Side-chain replacements in an antibody against a cyanovirin-N domain

The target, from a Pezizomycotina cyanovirin-N domain-containing protein: MSFNTNSSNIRVDDGHILRATLRNGNGDEVESELDLNSCLGNNNGRFEWGGRDFSGSAENITFTVEGDAQVPILRARLQGSNDSSDSDVNLAERIGNNNGSLSFA

The starting antibody Fv: VH: QVQLQHSGGGLEQPGGSLRISCAASGFTFDSGYMSWVRQAPGKGLQWVSTIWLRGGKTHYADSVRGRFTVSRDTSKNMVYLQMNSLRVEDTALYYCVKYEGNRYFWGQGTLVTVSS VL: DIQMTQSPATLSVSPGETVTLSCRASQSIKDWLAWYRHKAGQAPMILVSGANRRYSGAPARFSGSGYGTEFTLTITSLQSEDFAVYYCLQTEEYPRTFGQGTKVEVK

Predicted complex (target, then binder):
């Protein structure tokens, strides 16, 4: 379940804290946050789901919500072994709404 | 609150050596990078060196490469700049700068003077 | 190495005026450009990163623009603390390089 459907105020704070207002199973609006460093890493200059601590080797971290579908795109320059890379990831690929809580699946 | 504390500045002769240091508190030290930026008297800002804290990767300005070494001690939350083969033009106020999560934190600087 | 050239070298203006400072890169740096304000006796203060992203905590009167080789910083309604030296910094590649600075002084 992608979290961006029927959510609002989607943002990434401090370069790694995903925040949004979600609906829970009762239909109530609740604030939720997820530290992307808990589920997103840097594999030689590419974002890696299931990794850790991407922001520790990133700079120029930006976040945009794109289009009417609210596609949540995270961008950064990620340090690799030899060079750095400008990379992006769609957070909706693996982050969902679990009864009003942002969750990594 | 993030704080950066400088130490180790002073007077040295040309050809001498000096180590300056920057202690960090109030954040996770092993994330992001630390940079050294200097300002010589009457001059503008000059980037000197950067160390990425997690991987230890370093970068240097051309004017200091081979003479200065930046290093870190993660157990003490310290970054060092070892300055060898000092020249008069290395005289400057040296700032340390911490970057993490799109945030920048600047120390107040330490003065290094190189003169006969 | 990427050379950063700022203009003008000195700008004499009155409080409350709106000014635009310029920074030119010797090759494309995309949007990897930061602006700093530096007052004597204080650490430099970042105002803008990524060419146009105002830094959290920087006053709203500062705005940046540009892409590639040409960049500007606009200061609306200058305040007393804005009479200082301004630097651009490219972070596209190492070595990172500052411009030589623009001094903004009271007329």
């Amino acid at each position: 379940m992608s979290f961006n459907t029927n959510s609002s105020n989607i943002r990434v704070d401090d370069g790694h804290i995903l925040r949004a207002t979600l609906r829970n199973g009762n239909g109530d609006e609740v604030e939720s946050e997820l530290d992307l460093n808990s589920c997103l890493g840097n594999n030689n200059g590419r974002f890696e789901w299931g990794g850790r601590d991407f922001s520790g080797s990133a700079e120029n971290i930006t976040f945009t919500v794109e289009g009417d579908a609210q596609v949540p795109i995270l961008r950064a320059r990620l340090q690799g072994s030899n060079d750095s890379s400008d990379s992006d990831v769609n957070l909706a690929e693996r982050i969902g709404n679990n009864n009003g809580s942002l969750s990594f699946a | 609150q993030v704080q950066l504390q400088h130490s180790g500045g002073g007077l040295e002769q040309p050809g001498g050596s000096l180590r300056i240091s920057c202690a960090a508190s109030g954040f996770t030290f092993d994330s992001g990078y630390m940079s050294w930026v200097r300002q010589a008297p009457g001059k503008g800002l000059q980037w000197v060196s950067t160390i990425w804290l997690r991987g230890g990767k370093t970068h240097y300005a051309d004017s200091v490469r081979g003479r200065f070494t930046v290093s870190r001690d993660t157990s003490k939350n310290m970054v060092y700049l070892q300055m060898n083969s000092l020249r008069v033009e290395d005289t400057a106020l040296y700032y340390c700068v911490k970057y993490e999560g799109n945030r920048y934190f600047w120390g107040q600087g330490t003065l290094v003077t190189v003169s006969s | 190495d990427i050379q950063m050239t700022q203009s003008p070298a000195t700008l004499s203006v009155s409080p409350g005026e709106t000014v635009t400072l310029s920074c030119r890169a010797s090759q494309s740096i995309k949007d990897w450009l930061a602006w700093y304000r530096h007052k004597a006796g204080q650490a430099p203060m970042i105002l803008v990163s990524g060419a146009n992203r105002r830094y959290s905590g920087a006053p709203a009167r500062f705005s940046g623009s540009g892409y590639g080789t040409e960049f500007t910083l606009t200061i609306t309604s200058l305040q007393s603390e804005d009479f200082a030296v301004y630097y651009c910094l490219q972070t596209e590649e190492y070595p990172r390089t500052f411009g030589q600075g623009t001094k903004v002084e009271v007329k």

The site ran from target Asp53 through a short helix (Ser55 to Ser57) and a loop (Ala58 to Ile61) to Thr62, with strand residues Arg77, Gln79 and Asp86 nearby. Antibody residues are marked HC or LC for heavy or light chain and numbered sequentially along each; unmarked residues are the target's. All structures and binding effects were computed rather than measured. Each trial was compared with the parent, the best design up to that point.

Trial 1 changed HC Trp52 to Lys and HC Lys57 to His, both in CDR-H2. The tryptophan had packed against Ser57, Ala58, Glu59 and Gln79, while the lysine hydrogen-bonded to the Asn82 backbone. When these were applied, predicted binding weakened sharply, and no reliable pose emerged. A flexible lysine may have been a poor substitute for a broad ring.

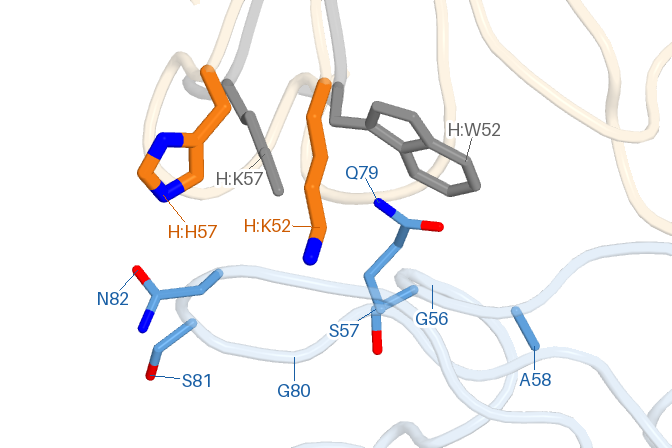
HC Trp52 to Lys and HC Lys57 to His, overlaid on the parent's pose near Ser57, Gln79 and Asn82, with old side chains gray, new ones orange and target residues blue. Dashes in these pictures mark polar contacts in a single prediction; only those that persist from model to model count as bonds in the text.

Trial 2 tried HC Trp52 to Ile at that same packing position, plus LC Asp31 to Asn, where the aspartate grazed Asn60. Binding dropped steeply, per the model, which could not place the antibody with confidence. Isoleucine is hydrophobic but perhaps covered too little surface.

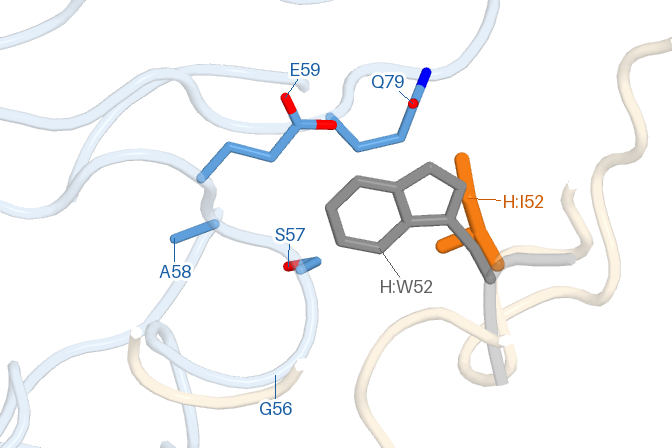
HC Trp52 to Ile beside Ser57, Ala58, Glu59 and Gln79.

Trial 3 combined HC Tyr99 to Leu with LC Trp32 to Phe. The tyrosine lay against Glu59 and hydrogen-bonded to the Asn60 backbone; the tryptophan covered Glu59, Asn60 and Arg77. With both applied, expected binding was greatly reduced and the pose was uncertain. Each replacement shrank a side chain around Glu59, plausibly loosening the fit.

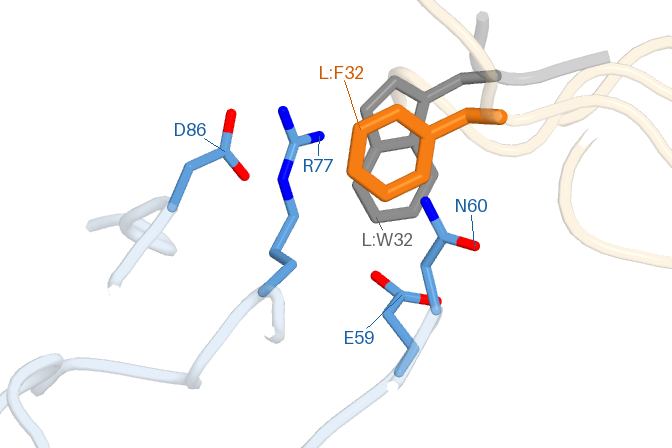
LC Trp32 to Phe near Glu59, Asn60 and Arg77.

Trial 4 changed HC Gly32 to Lys and HC Tyr33 to Trp in CDR-H1. The glycine shared a backbone hydrogen bond with Gly56, and the tyrosine brushed Glu59. When these went in, modelled binding became far weaker, without a dependable pose. So close an approach to the helix may have left little room for added bulk.

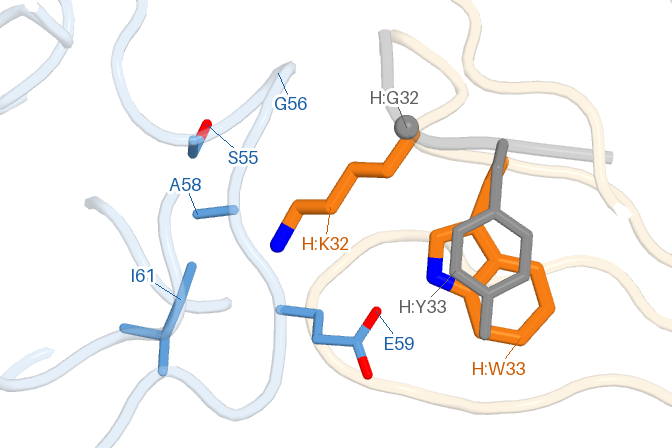
HC Gly32 to Lys and HC Tyr33 to Trp near Gly56 and Glu59.

Trial 5 tried HC Gly101 to Ala and LC Asp31 to Asn. The glycine barely reached Asp14 and Gly15, and the aspartate skimmed Asn60. Binding rose, per the model, and this became the parent. LC Asn31 hydrogen-bonded to Asn60, while HC Ala101 lightly touched Asp14, His16, Ser55 and Ile61. HC Tyr33 now packed against Glu59, and HC Tyr99 moved its backbone bond from Asn60 to Ala58. The amide's hydrogen bond or a stiffer CDR-H3 could have helped. In hindsight, HC Ile52 was the likelier problem in trial 2.

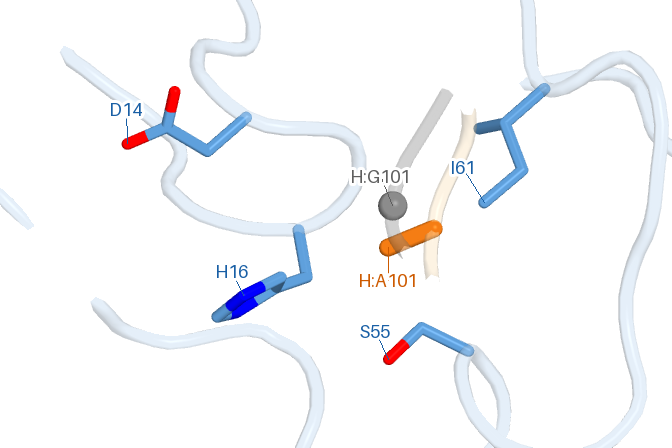
HC Gly101 to Ala near Asp14, His16, Ser55 and Ile61.

Trial 6 paired HC Gly32 to Thr, at the backbone bond to Gly56, with LC Arg53 to Val. The arginine hydrogen-bonded to Asn60 and rested on Thr62. With the pair applied, predicted binding was much reduced. Threonine kept the backbone bond and added packing on Gly56, but valine made no lasting contact, and HC Tyr99 switched back to Asn60. Losing arginine's reach seemed the likelier cost.

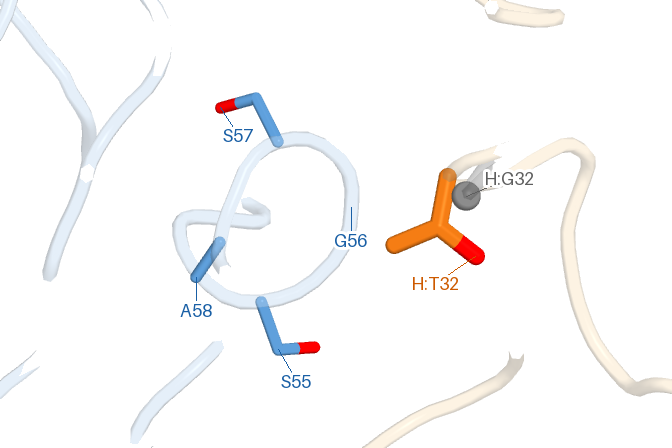
HC Gly32 to Thr beside Ser55, Gly56 and Ser57.

Trial 7 changed LC Lys30 to Arg and LC Arg53 to Trp. The lysine formed a salt bridge with Asp86 close to the like-charged Arg77; the arginine contacted Asn60 and Thr62. When both were applied, expected binding weakened greatly, leaving no convincing pose. A rigid ring probably could not reproduce the contacts of LC Arg53.

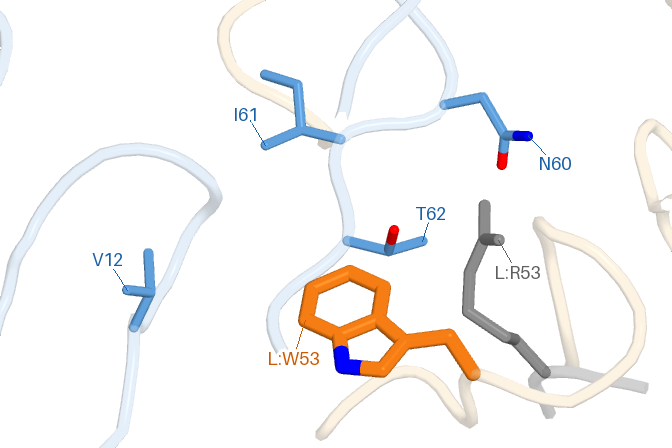
LC Arg53 to Trp near Asn60, Ile61 and Thr62.

Trial 8 tried HC Trp52 to Tyr and LC Asn31 to Leu, at residues that respectively packed on Ser57, Glu59 and Gln79 and hydrogen-bonded to Asn60. Binding fell heavily, per the model, and the pose was unreliable. Tyrosine offered a smaller ring and leucine no polar group, so either could have been responsible.

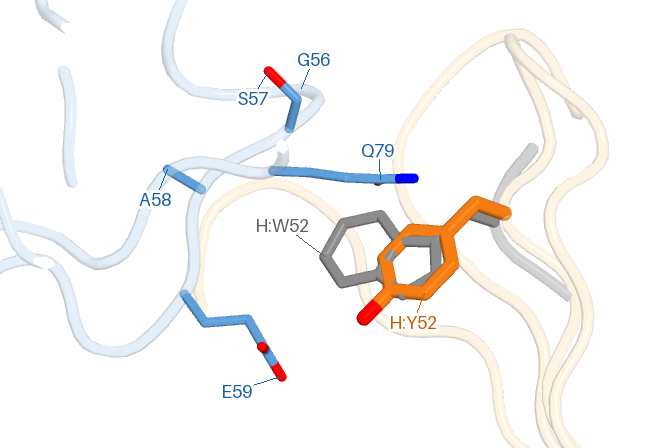
HC Trp52 to Tyr, overlaid on the parent's pose near Ser57, Glu59 and Gln79.

Trial 9 combined HC Tyr33 to Phe, LC Lys30 to Glu and LC Glu92 to Tyr. The tyrosine packed on Glu59, the lysine paired with Asp86 near Arg77, and the glutamate held Arg77 through a salt bridge and a backbone hydrogen bond. With all three applied, predicted binding was enhanced, giving a new parent. HC Phe33 kept the packing and LC Tyr92 the backbone bond, but both salt bridges vanished and LC Glu30 sat near the like-charged Asp86. Relief of repulsion with Arg77 may have helped, though the contacts did not really explain the gain.

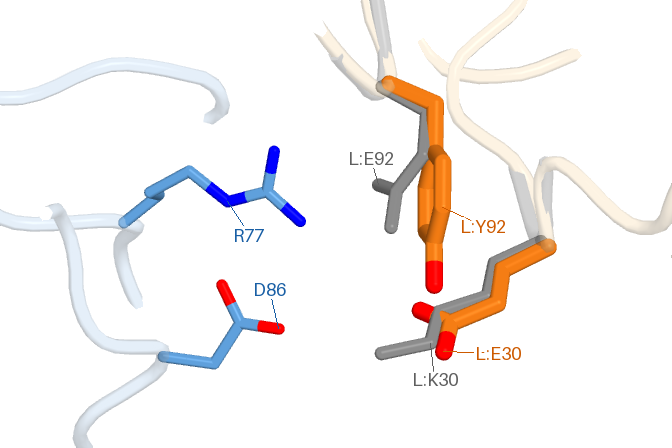
LC Lys30 to Glu and LC Glu92 to Tyr near Arg77 and Asp86.

Trial 10 changed HC Ser31 to Lys, HC Ala101 to Gly and LC Arg53 to Gln. The serine grazed Gly56, the alanine lightly touched Asp14, His16 and their neighbors, and the arginine contacted Asn60 and Thr62. When these were applied, modelled binding weakened greatly. Yet HC Lys31 formed a salt bridge with Asp53, and HC Gly101 a backbone bond with Ser55. LC Gln53 only skimmed Thr62 and Phe63, and HC Arg54 lost its bond to the Asp53 backbone. The new contacts apparently could not offset the losses.

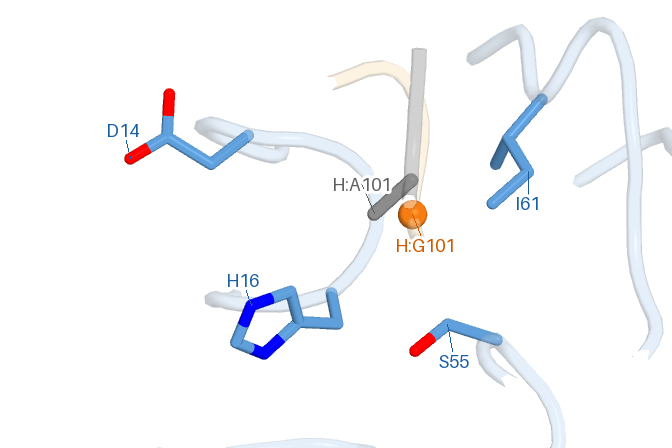
HC Ala101 to Gly near Asp14, His16, Ser55 and Ile61.

Trial 11 tried HC Trp52 to Phe, at the contact with Ser57, Glu59 and Gln79, and LC Arg96 to His, at a salt bridge with Glu59. Binding dropped sharply, per the model, with no trustworthy pose. Histidine, shorter and mostly neutral, was unlikely to keep that bridge, and the smaller phenylalanine may have compounded the loss.

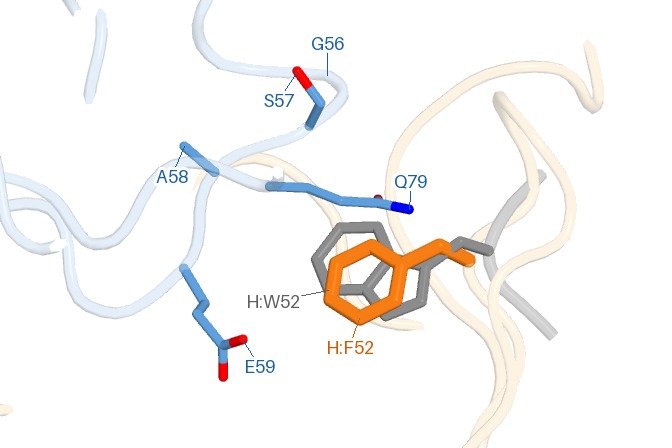
HC Trp52 to Phe beside Ser57, Glu59 and Gln79.

Trial 12 paired HC Tyr99 to Arg with LC Arg53 to Ser. The tyrosine packed on Glu59 and bonded to the Ala58 backbone, while the arginine reached Asn60 and Thr62. With both applied, expected binding was far lower and the pose unresolved. A positive charge near Glu59 apparently could not make up for the lost ring and the shortened LC side chain.

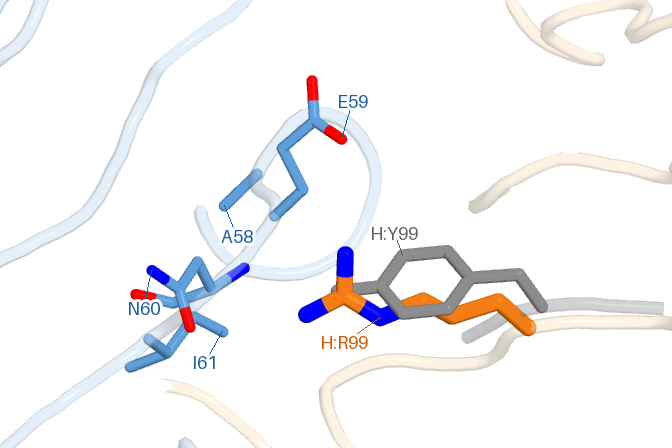
HC Tyr99 to Arg near Ala58, Glu59 and Asn60.

Trial 13 changed HC Tyr99 to Gln and HC Ala101 to Ile in CDR-H3, where the tyrosine held Ala58 and Glu59 and the alanine brushed Asp14, Ser55 and nearby residues. When these went in, predicted binding weakened severely, and no credible pose remained. Glutamine can hydrogen-bond but lacks a ring for packing, and isoleucine may have crowded its neighbors.

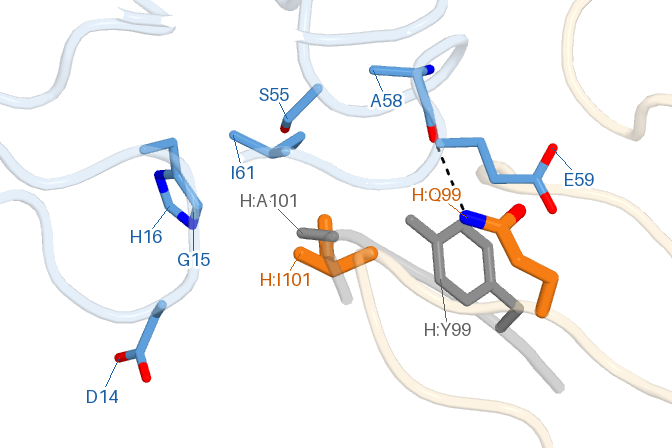
HC Tyr99 to Gln and HC Ala101 to Ile near Asp14, Ser55, Ala58 and Glu59.

Trial 14 tried HC Lys57 to Pro and LC Glu30 to Lys. The lysine bonded to the Asn82 backbone, and the glutamate lay near Asp86. Binding rose, per the model, and the variant became the parent. LC Lys30 restored the Asp86 salt bridge, and LC Thr91 gained a backbone bond to Arg77. HC Pro57 just grazed Gly80 and Ser81, while HC Arg54 lost its bond to the Asp53 backbone. Turning repulsion into attraction plausibly helped, though proline may also have steadied its loop.

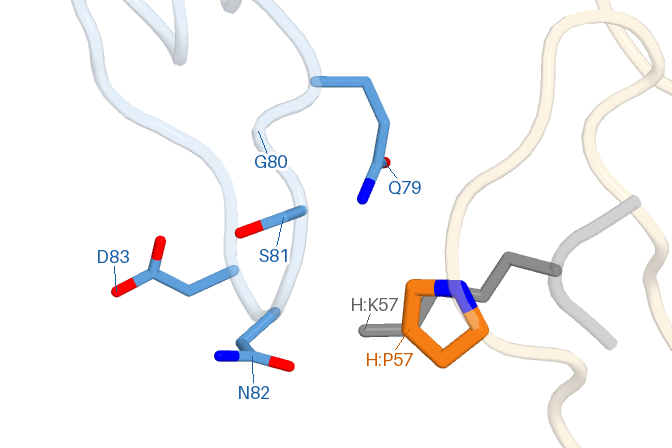
HC Lys57 to Pro near Gly80, Ser81 and Asn82.

Trial 15 combined HC Trp52 to Phe with HC Pro57 to Lys. The tryptophan covered Ser57, Glu59 and Gln79, and the proline brushed Gly80 and Ser81. With these applied, modelled binding was greatly reduced, without a secure pose. Earlier parents had accommodated HC Lys57, which cast suspicion on the smaller ring.

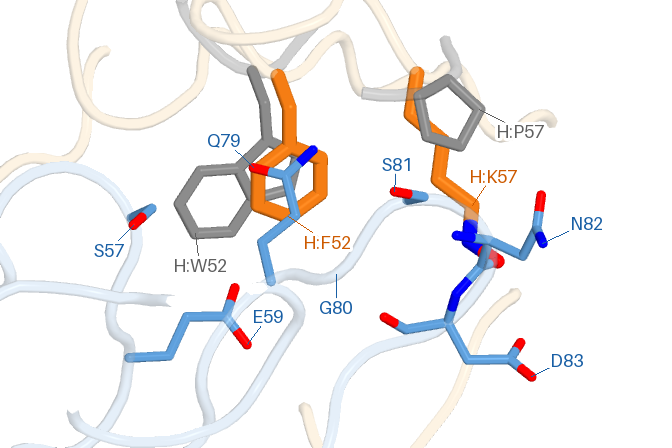
HC Trp52 to Phe and HC Pro57 to Lys near Glu59, Gln79 and Asn82.

Trial 16 changed HC Ser31 to Leu and HC Pro57 to Glu, residues that lightly touched Gly56 and the Gly80–Ser81 pair, respectively. When both were applied, predicted binding weakened. Leucine packed on Gly56, while glutamate only skimmed Gln79 and Gly80. The contacts did not explain the decline, though losing proline's rigidity might have mattered.

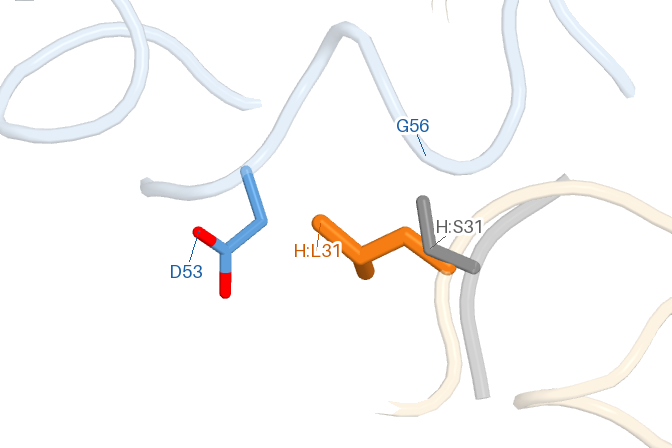
HC Ser31 to Leu near Asp53 and Gly56.

The best design came from trial 14, with a confidently modelled interface and predicted binding far better than the start. It carried HC Tyr33 to Phe, HC Lys57 to Pro, HC Gly101 to Ala, LC Asp31 to Asn and LC Glu92 to Tyr.

Its sequence: VH: QVQLQHSGGGLEQPGGSLRISCAASGFTFDSGFMSWVRQAPGKGLQWVSTIWLRGGPTHYADSVRGRFTVSRDTSKNMVYLQMNSLRVEDTALYYCVKYEANRYFWGQGTLVTVSS VL: DIQMTQSPATLSVSPGETVTLSCRASQSIKNWLAWYRHKAGQAPMILVSGANRRYSGAPARFSGSGYGTEFTLTITSLQSEDFAVYYCLQTYEYPRTFGQGTKVEVK

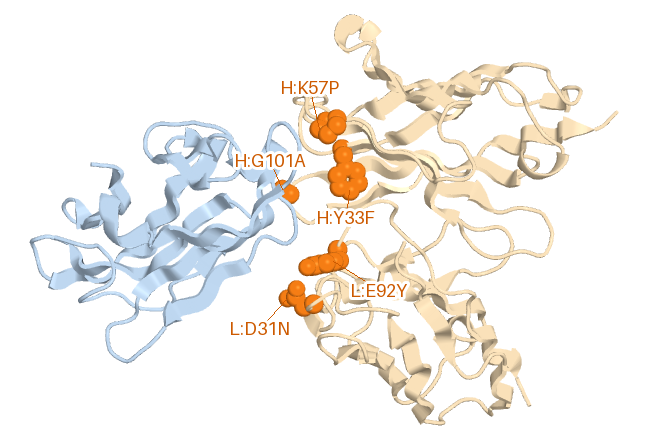
The final complex, with the target pale blue, the antibody pale orange and side chains differing from the start as orange spheres.

The predictions favored aromatic packing around Glu59 by HC Trp52, HC Tyr99, HC Phe33 and LC Trp32. They also favored positive partners for the target's acids: LC Arg96 for Glu59, LC Lys30 for Asp86 and, in the final pose, HC Arg54 for Asp53. Asn60 suited the long, polar LC Arg53, and HC Asn102 bonded to the Ile61 backbone. The antibody's own backbone held Gly56 through HC Gly32, and Arg77 through LC Thr91 and LC Tyr92, with no salt bridge to Arg77 required.

Above all, the predictions argued against replacing HC Trp52, even with another aromatic, or giving up HC Tyr99 or LC Arg53. More tentatively, they favored small side chains at HC positions 32 and 101. Because replacements always came in groups, each of these preferences remained an inference.